# Side-chain changes in a minibinder against the probable transcriptional regulator ycf27

The binder covers a patch of the probable transcriptional regulator ycf27 where helices meet neighboring loops, a mix of hydrophobic side chains, exposed backbone and charged groups.

Target sequence: MESKRKILIIEDEHDISRILRDYLTKKQYEAAVAGNGQDGLQMMDILQPDYIILDIMLPDMDGIDVCREIRRRNNIPILILSARGSDTDKVLGLGFGADDYMTKPFSLSELNARINAHFRRYDSLSTEQIDKKAYKVTLNGNEVSLSAKEFELLFYLASHKNQVFSKSQLLDAIWGYAEYGDENTVTVYIRRLREKIEADPSRPSVLKTVWGVGYKFNHE

Starting minibinder, 67 residues: MRVTAYVNSAGEVKTLIFNGDGMTPEELDEWMLREQDRILAAQPDMSEENKALQRALLRAFIRRLRQ

A model of the two together, with the target as the first chain:
Amino acid sequence: MESKRKILIIEDEHDISRILRDYLTKKQYEAAVAGNGQDGLQMMDILQPDYIILDIMLPDMDGIDVCREIRRRNNIPILILSARGSDTDKVLGLGFGADDYMTKPFSLSELNARINAHFRRYDSLSTEQIDKKAYKVTLNGNEVSLSAKEFELLFYLASHKNQVFSKSQLLDAIWGYAEYGDENTVTVYIRRLREKIEADPSRPSVLKTVWGVGYKFNHE
Amino acid sequence: MRVTAYVNSAGEVKTLIFNGDGMTPEELDEWMLREQDRILAAQPDMSEENKALQRALLRAFIRRLRQ
Repeated sequence: MESKRKILIIEDEHDISRILRDYLTKKQYEAAVAGNGQDGLQMMDILQPDYIILDIMLPDMDGIDVCREIRRRNNIPILILSARGSDTDKVLGLGFGADDYMTKPFSLSELNARINAHFRRYDSLSTEQIDKKAYKVTLNGNEVSLSAKEFELLFYLASHKNQVFSKSQLLDAIWGYAEYGDENTVTVYIRRLREKIEADPSRPSVLKTVWGVGYKFNHE
Repeated sequence: MRVTAYVNSAGEVKTLIFNGDGMTPEELDEWMLREQDRILAAQPDMSEENKALQRALLRAFIRRLRQ
């Protein structure tokens, strides 16, 4: 008997969390709800979910701090729900380790597309023991730890050396939702990778920008 | 001026521009909810579950706006 993927929803608005839980249950996930940040962190430790939906507007804690604390404890994928026009919250959330974001208002189909794309890609990588463990890469004799998404992005680019990929192509290849996704997700992850693998992130030699086109792994 | 939004079944954000001059906060809230219901009723391809989500999202937005 296959075990269902577990999704933890951290959301204080009861009608929203109920609708999301009922929807995800119909999609064959095991969905659980925490109504505040502290309960969310406690339930995460108990449930060991495969995916977290985090509304950053919580009654007890700054949701960005919840995101930071989750990332300190583990690498469970986090989808942030943010208010429309809150670019600062999106940048801060992604900067503190969130994997993706979605603005309110959002549709159930957009939510499903993001979750489905994540699990489809995750399953394709599971044979390499990538189960929520940080990947280690040796670069110029130095070991560097990468999150699952950082590793996926780097590996994809490095597997196609000198080929230029647009932000939209990378979003689809790594996150699987180019139609629904925000290309800024790719930009943040390239920045995070550069900070980890480039000798000088401000003058990258490995992950190069091809202005007006996209990014490439530079091999020479 | 107040602006509200919803996401239709195609994933498009739709915007309603509203001038609330001369309304109480309660009248404005009721107007926003009524206009959303009207717009959602005109969306025959949107599932009832998604319509319910849009109503819940707007109510939550209004609640937080009044805090």

At the start, the binder's second helix supplies most of the interface, and its first strand lies against a target loop. All structures and shifts in binding described here come from computation, with no measurement to confirm them.

## L57F

Bottom line on L57F: predicted binding improves. On the second helix, the leucine sits against the target's I16, K104, P105 and F106, and phenylalanine keeps those neighbors. The larger ring probably fills this largely nonpolar site more fully. Elsewhere, binder A56 gains contact with target I16, while binder R59 loses its salt bridge to target D15. L57F is carried forward.

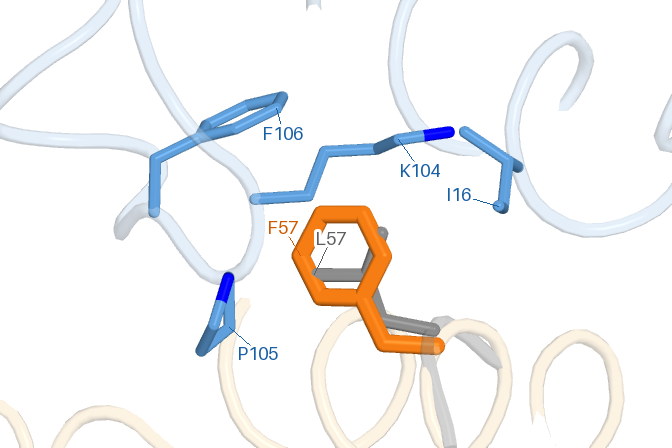
L57F beside target I16, K104, P105 and F106, with the old side chain gray, the new one orange and target residues blue. These views use one predicted model apiece and draw its polar contacts as dashes; only those that persist from model to model count as bonds in the text.

## A10N

A10N is predicted to be strongly favorable for binding. Neither residue at this loop position makes steady contact with the target, but the adjacent strand engages differently. Binder Y6 now rests on target R84 and P105, and binder N8 hydrogen-bonds to the P105 backbone. Meanwhile, binder A5 loses P105, and binder V7 loses P105 and F106. Asparagine suits turn conformations that alanine adopts less easily, so it may reposition the strand by reshaping the loop. A10N is kept.

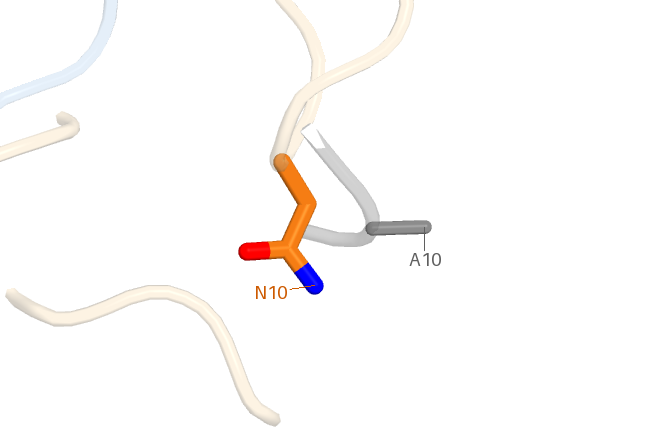
A10N, with no target residue near enough to be drawn.

## V13P

Against this target, the V13P design is a worse predicted binder than the best design so far. Both valine and proline touch target R84 from the second strand, so the contacts don't explain the loss. Proline lacks a backbone NH and may disturb the strand. Valine stays.

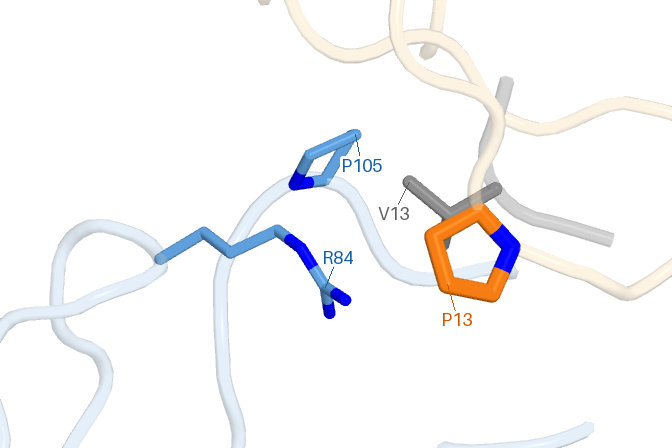
V13P with target R84 and P105.

## Y6V

The predicted result of Y6V is much poorer binding. Valine still meets target R84 and P105 from the first strand. However, a tyrosine ring offers a broad face to arginine and proline, which a small branched side chain probably cannot match. Tyrosine stays.

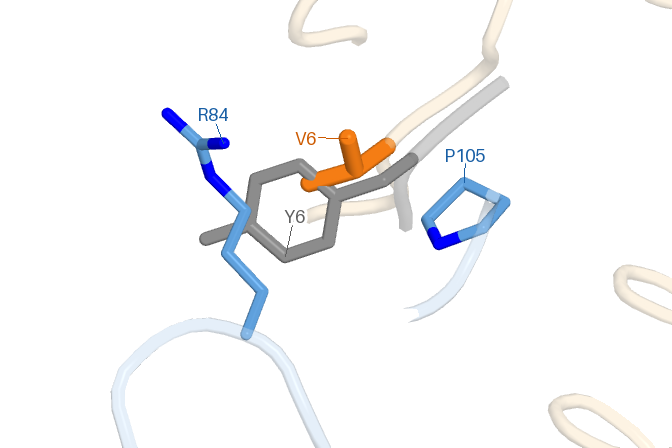
Y6V with target R84 and P105.

## N8K

N8K is computed to be unfavorable for binding. Lysine at this first-strand position keeps contact with target P105 and F106, loses the hydrogen bond to the P105 backbone and forms a salt bridge with target E110. That charge pair may not repay the cost of confining a long, charged side chain against the loop. The change is dropped.

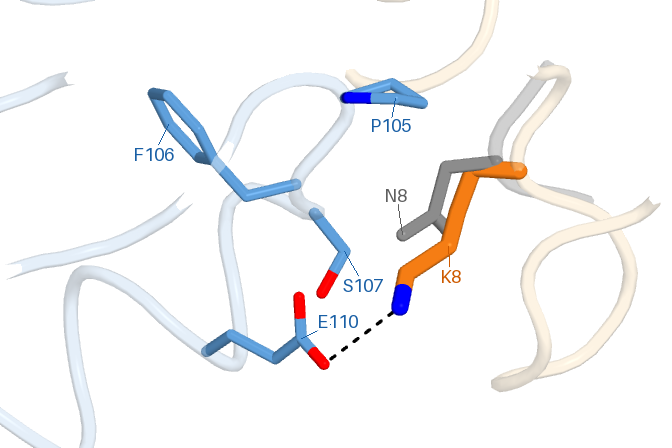
N8K with target P105, F106, S107 and E110.

## V13E

The V13E design is expected to bind the target less well than the best design so far. Glutamate keeps valine's contact with target R84 and adds a salt bridge to it. Since proline also loses here, valine's preference for strand geometry plausibly matters more than a matching charge. V13 remains.

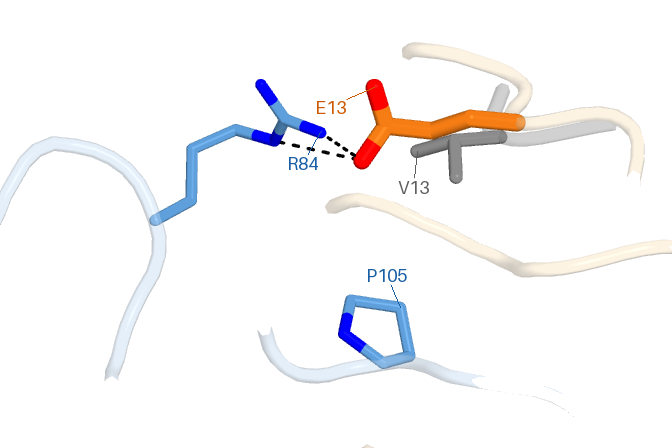
V13E with target R84 and P105.

## N8I

Bottom line on N8I: predicted binding is essentially unaffected. Isoleucine gives up the hydrogen bond to the target's P105 backbone and lies against P105, F106 and now S107. Nonpolar packing may make up for the missing bond, which suggests that losing it is not the whole explanation for N8K. The best design so far keeps asparagine.

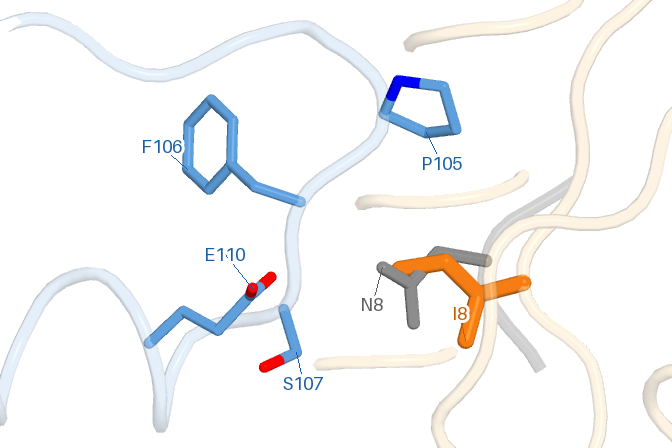
N8I with target P105, F106, S107 and E110.

## F57W

F57W is strongly unfavorable for predicted binding. Tryptophan touches target I16, K104, P105 and F106, just as leucine and phenylalanine do, so the partners alone give no explanation. The likely issue is fit: phenylalanine fills the site better than leucine, while the fused rings are too bulky or awkwardly shaped. F57 stays.

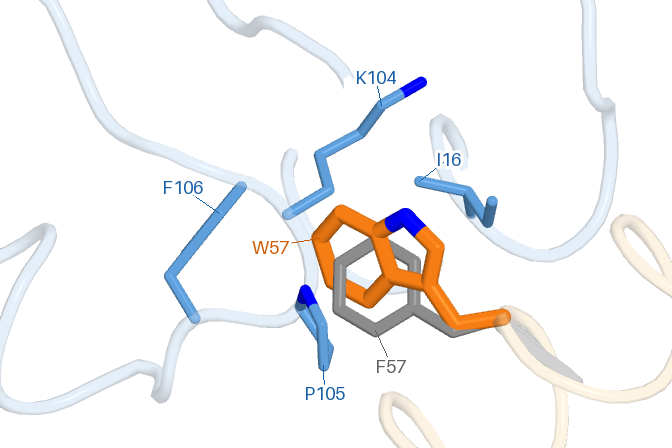
F57W with target I16, K104, P105 and F106.

## S9L

The S9L design is modelled as a better binder than the best design so far. Neither serine nor leucine at this first-strand position touches the target consistently, so direct contacts don't account for the gain. Leucine might steady the strand that presents binder Y6 and N8. S9L is carried forward with L57F and A10N.

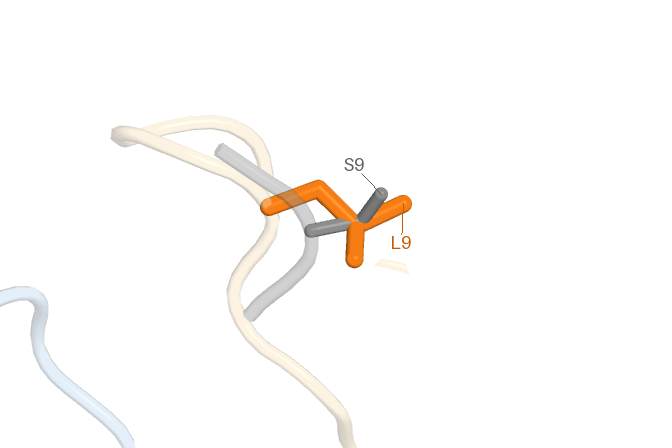
S9L, with no target residue close enough to show.

## L53K

For L53K, the prediction is much poorer binding. From the second helix, leucine nestles among target I19, L20, F106 and L108. The lysine design cannot be placed reliably on the target, so its contacts are unknown. Burying a charge among those hydrophobic residues would probably be costly. Leucine stays.

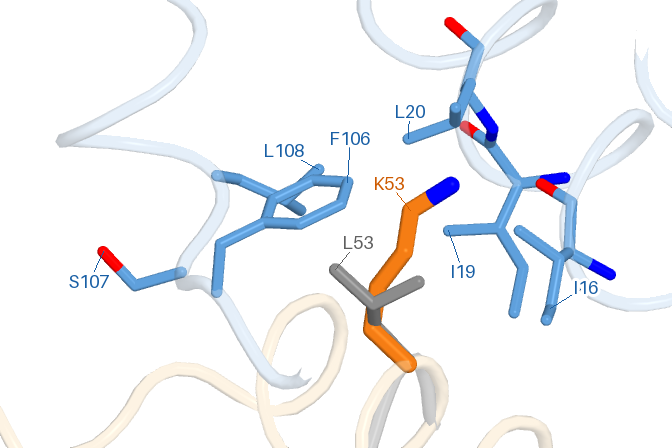
L53K laid onto the earlier design's pose, with target I16, I19, L20, F106, S107 and L108.

## R63M

R63M is roughly neutral for predicted binding. Arginine, near the end of the second helix, forms a salt bridge with target E13, whereas methionine only grazes that residue. The bridge seems to add little, perhaps because water competes well for both charges. The change is not adopted.

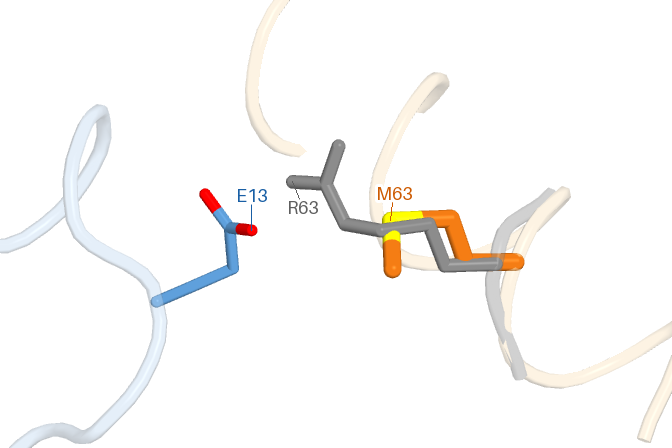
R63M with target E13.

## A56K

Compared with the best design so far, the A56K design is a far worse predicted binder. Alanine on the second helix fits against target D15 and I16. Lysine keeps the D15 contact and adds a salt bridge there, but loses I16. The helix probably approaches too closely here to accommodate a long side chain comfortably. Alanine stays.

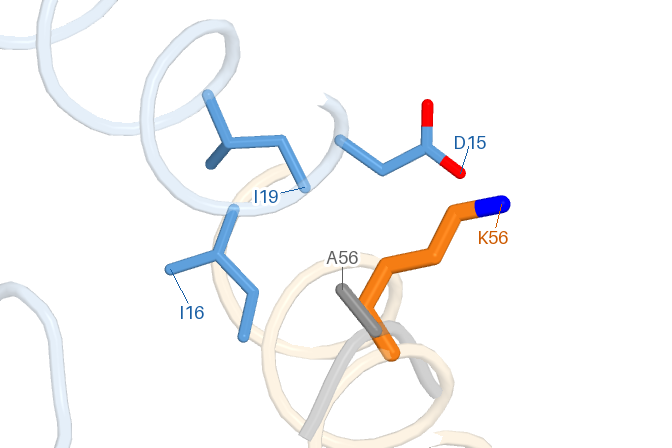
A56K with target D15, I16 and I19.

## N50F

Bottom line on N50F: poorer computed binding. Early in the second helix, asparagine touches target S107 and L108 and hydrogen-bonds to the L108 backbone. Phenylalanine keeps L108 and reaches target Y23, but loses S107 and the hydrogen bond. Binder E49 also gains contact with Y23 and L108. The added packing apparently cannot replace a well-placed polar partner for the backbone. N50 remains.

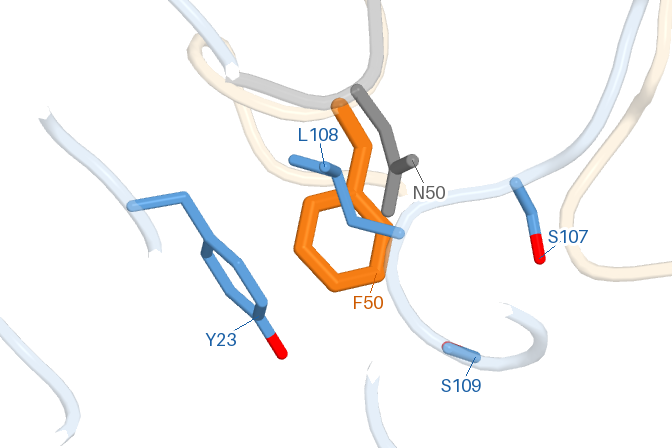
N50F with target Y23, S107, L108 and S109.

## R63K

R63K is predicted to be about neutral for binding. Lysine preserves arginine's salt bridge with target E13. Methionine does about as well without it, so this position looks tolerant. Arginine is retained.

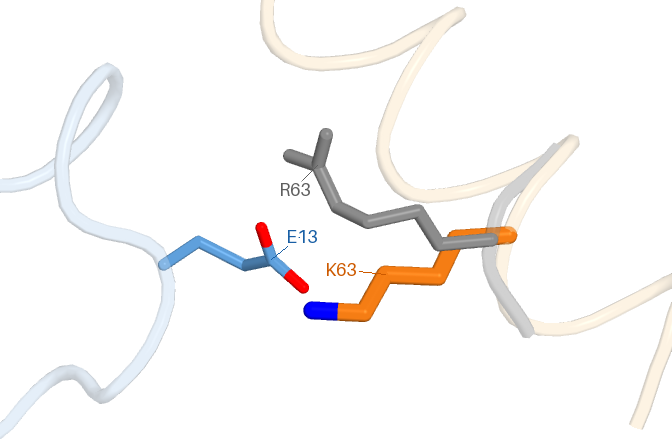
R63K with target E13.

## N8H

The N8H design is expected to bind more weakly than the best design so far. In the current background, asparagine touches target P105, F106 and S107 and hydrogen-bonds to both E110 and the P105 backbone. Histidine keeps all of this except the backbone bond, and also leans against E110. Like lysine, it may lack the nonpolar fit that seems to let isoleucine compensate. Asparagine stays.

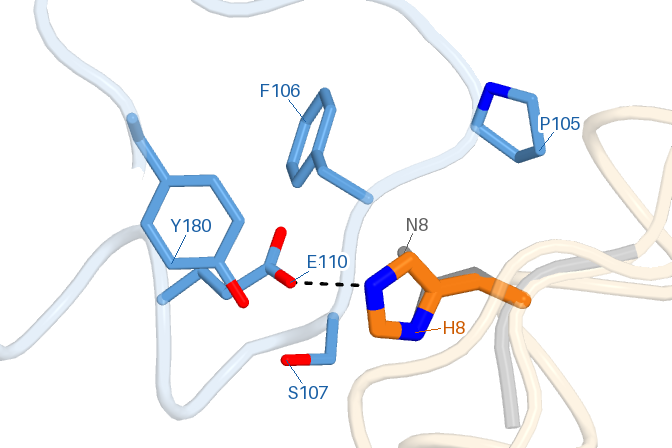
N8H with target P105, F106, S107, E110 and Y180.

## A60E

With A60E, predicted binding is about unchanged. Alanine on the second helix touches target E13. Glutamate keeps that contact, reaches target I16 and forms a salt bridge with K104, while binder R64 gains contact with target M57. However, the new carboxylate also sits near the target's acidic E11, D12, E13 and D55, so attraction and repulsion may cancel. Alanine is retained.

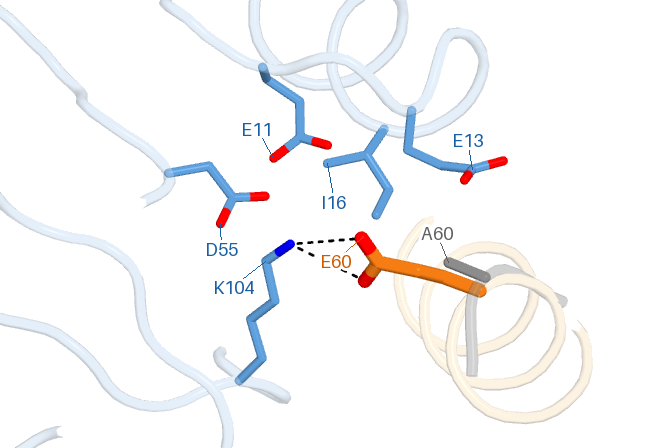
A60E with target E11, E13, I16, D55 and K104.

## The best design: S9L, A10N and L57F

The best design overall carries S9L, A10N and L57F. It is predicted to bind far better than the start, and its interface is modelled with confidence.

Final sequence: MRVTAYVNLNGEVKTLIFNGDGMTPEELDEWMLREQDRILAAQPDMSEENKALQRAFLRAFIRRLRQ

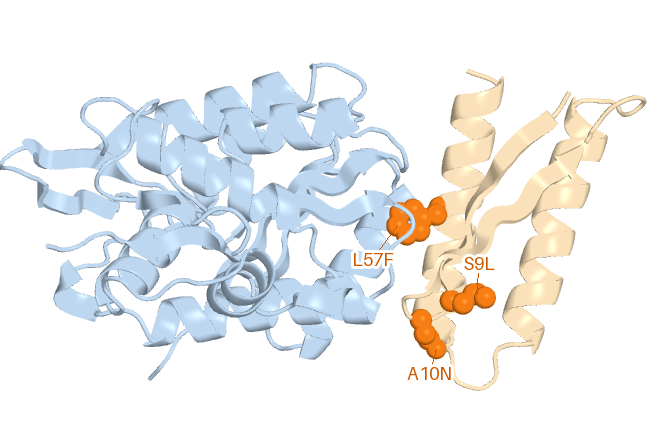
The whole final complex, with the target pale blue, the binder pale orange and the side chains changed by S9L, A10N and L57F as orange spheres.

## What this target wants from a binder

The predictions favor a helix with a closely fitted hydrophobic center. That means binder L53 against target I19, L20, F106 and L108, binder F57 against target I16 and K104 through F106, and a small A56 beside target D15 and I16. They also favor binder N50, whose amide bonds to the target's L108 backbone. Binder Q54 bonds to the target's F106 backbone and binder E49 pairs with target K26, though neither position is varied here.

On the binder's strands, the predictions favor aromatic Y6 against target R84 and P105, strand-friendly V13 beside R84, and asparagine or isoleucine at position 8. Binder L9 and N10 help without steady target contact, probably by shaping the strand and loop. Positions 60 and 63 tolerate the changes tried.

The predictions argue against lysine at 53 or 56, tryptophan at 57, valine at 6, phenylalanine at 50, proline or glutamate at 13, and lysine or histidine at 8. New salt bridges at 8, 13, 56 and 60 bring no predicted gain, so on this surface they favor side-chain fit over added charge pairs.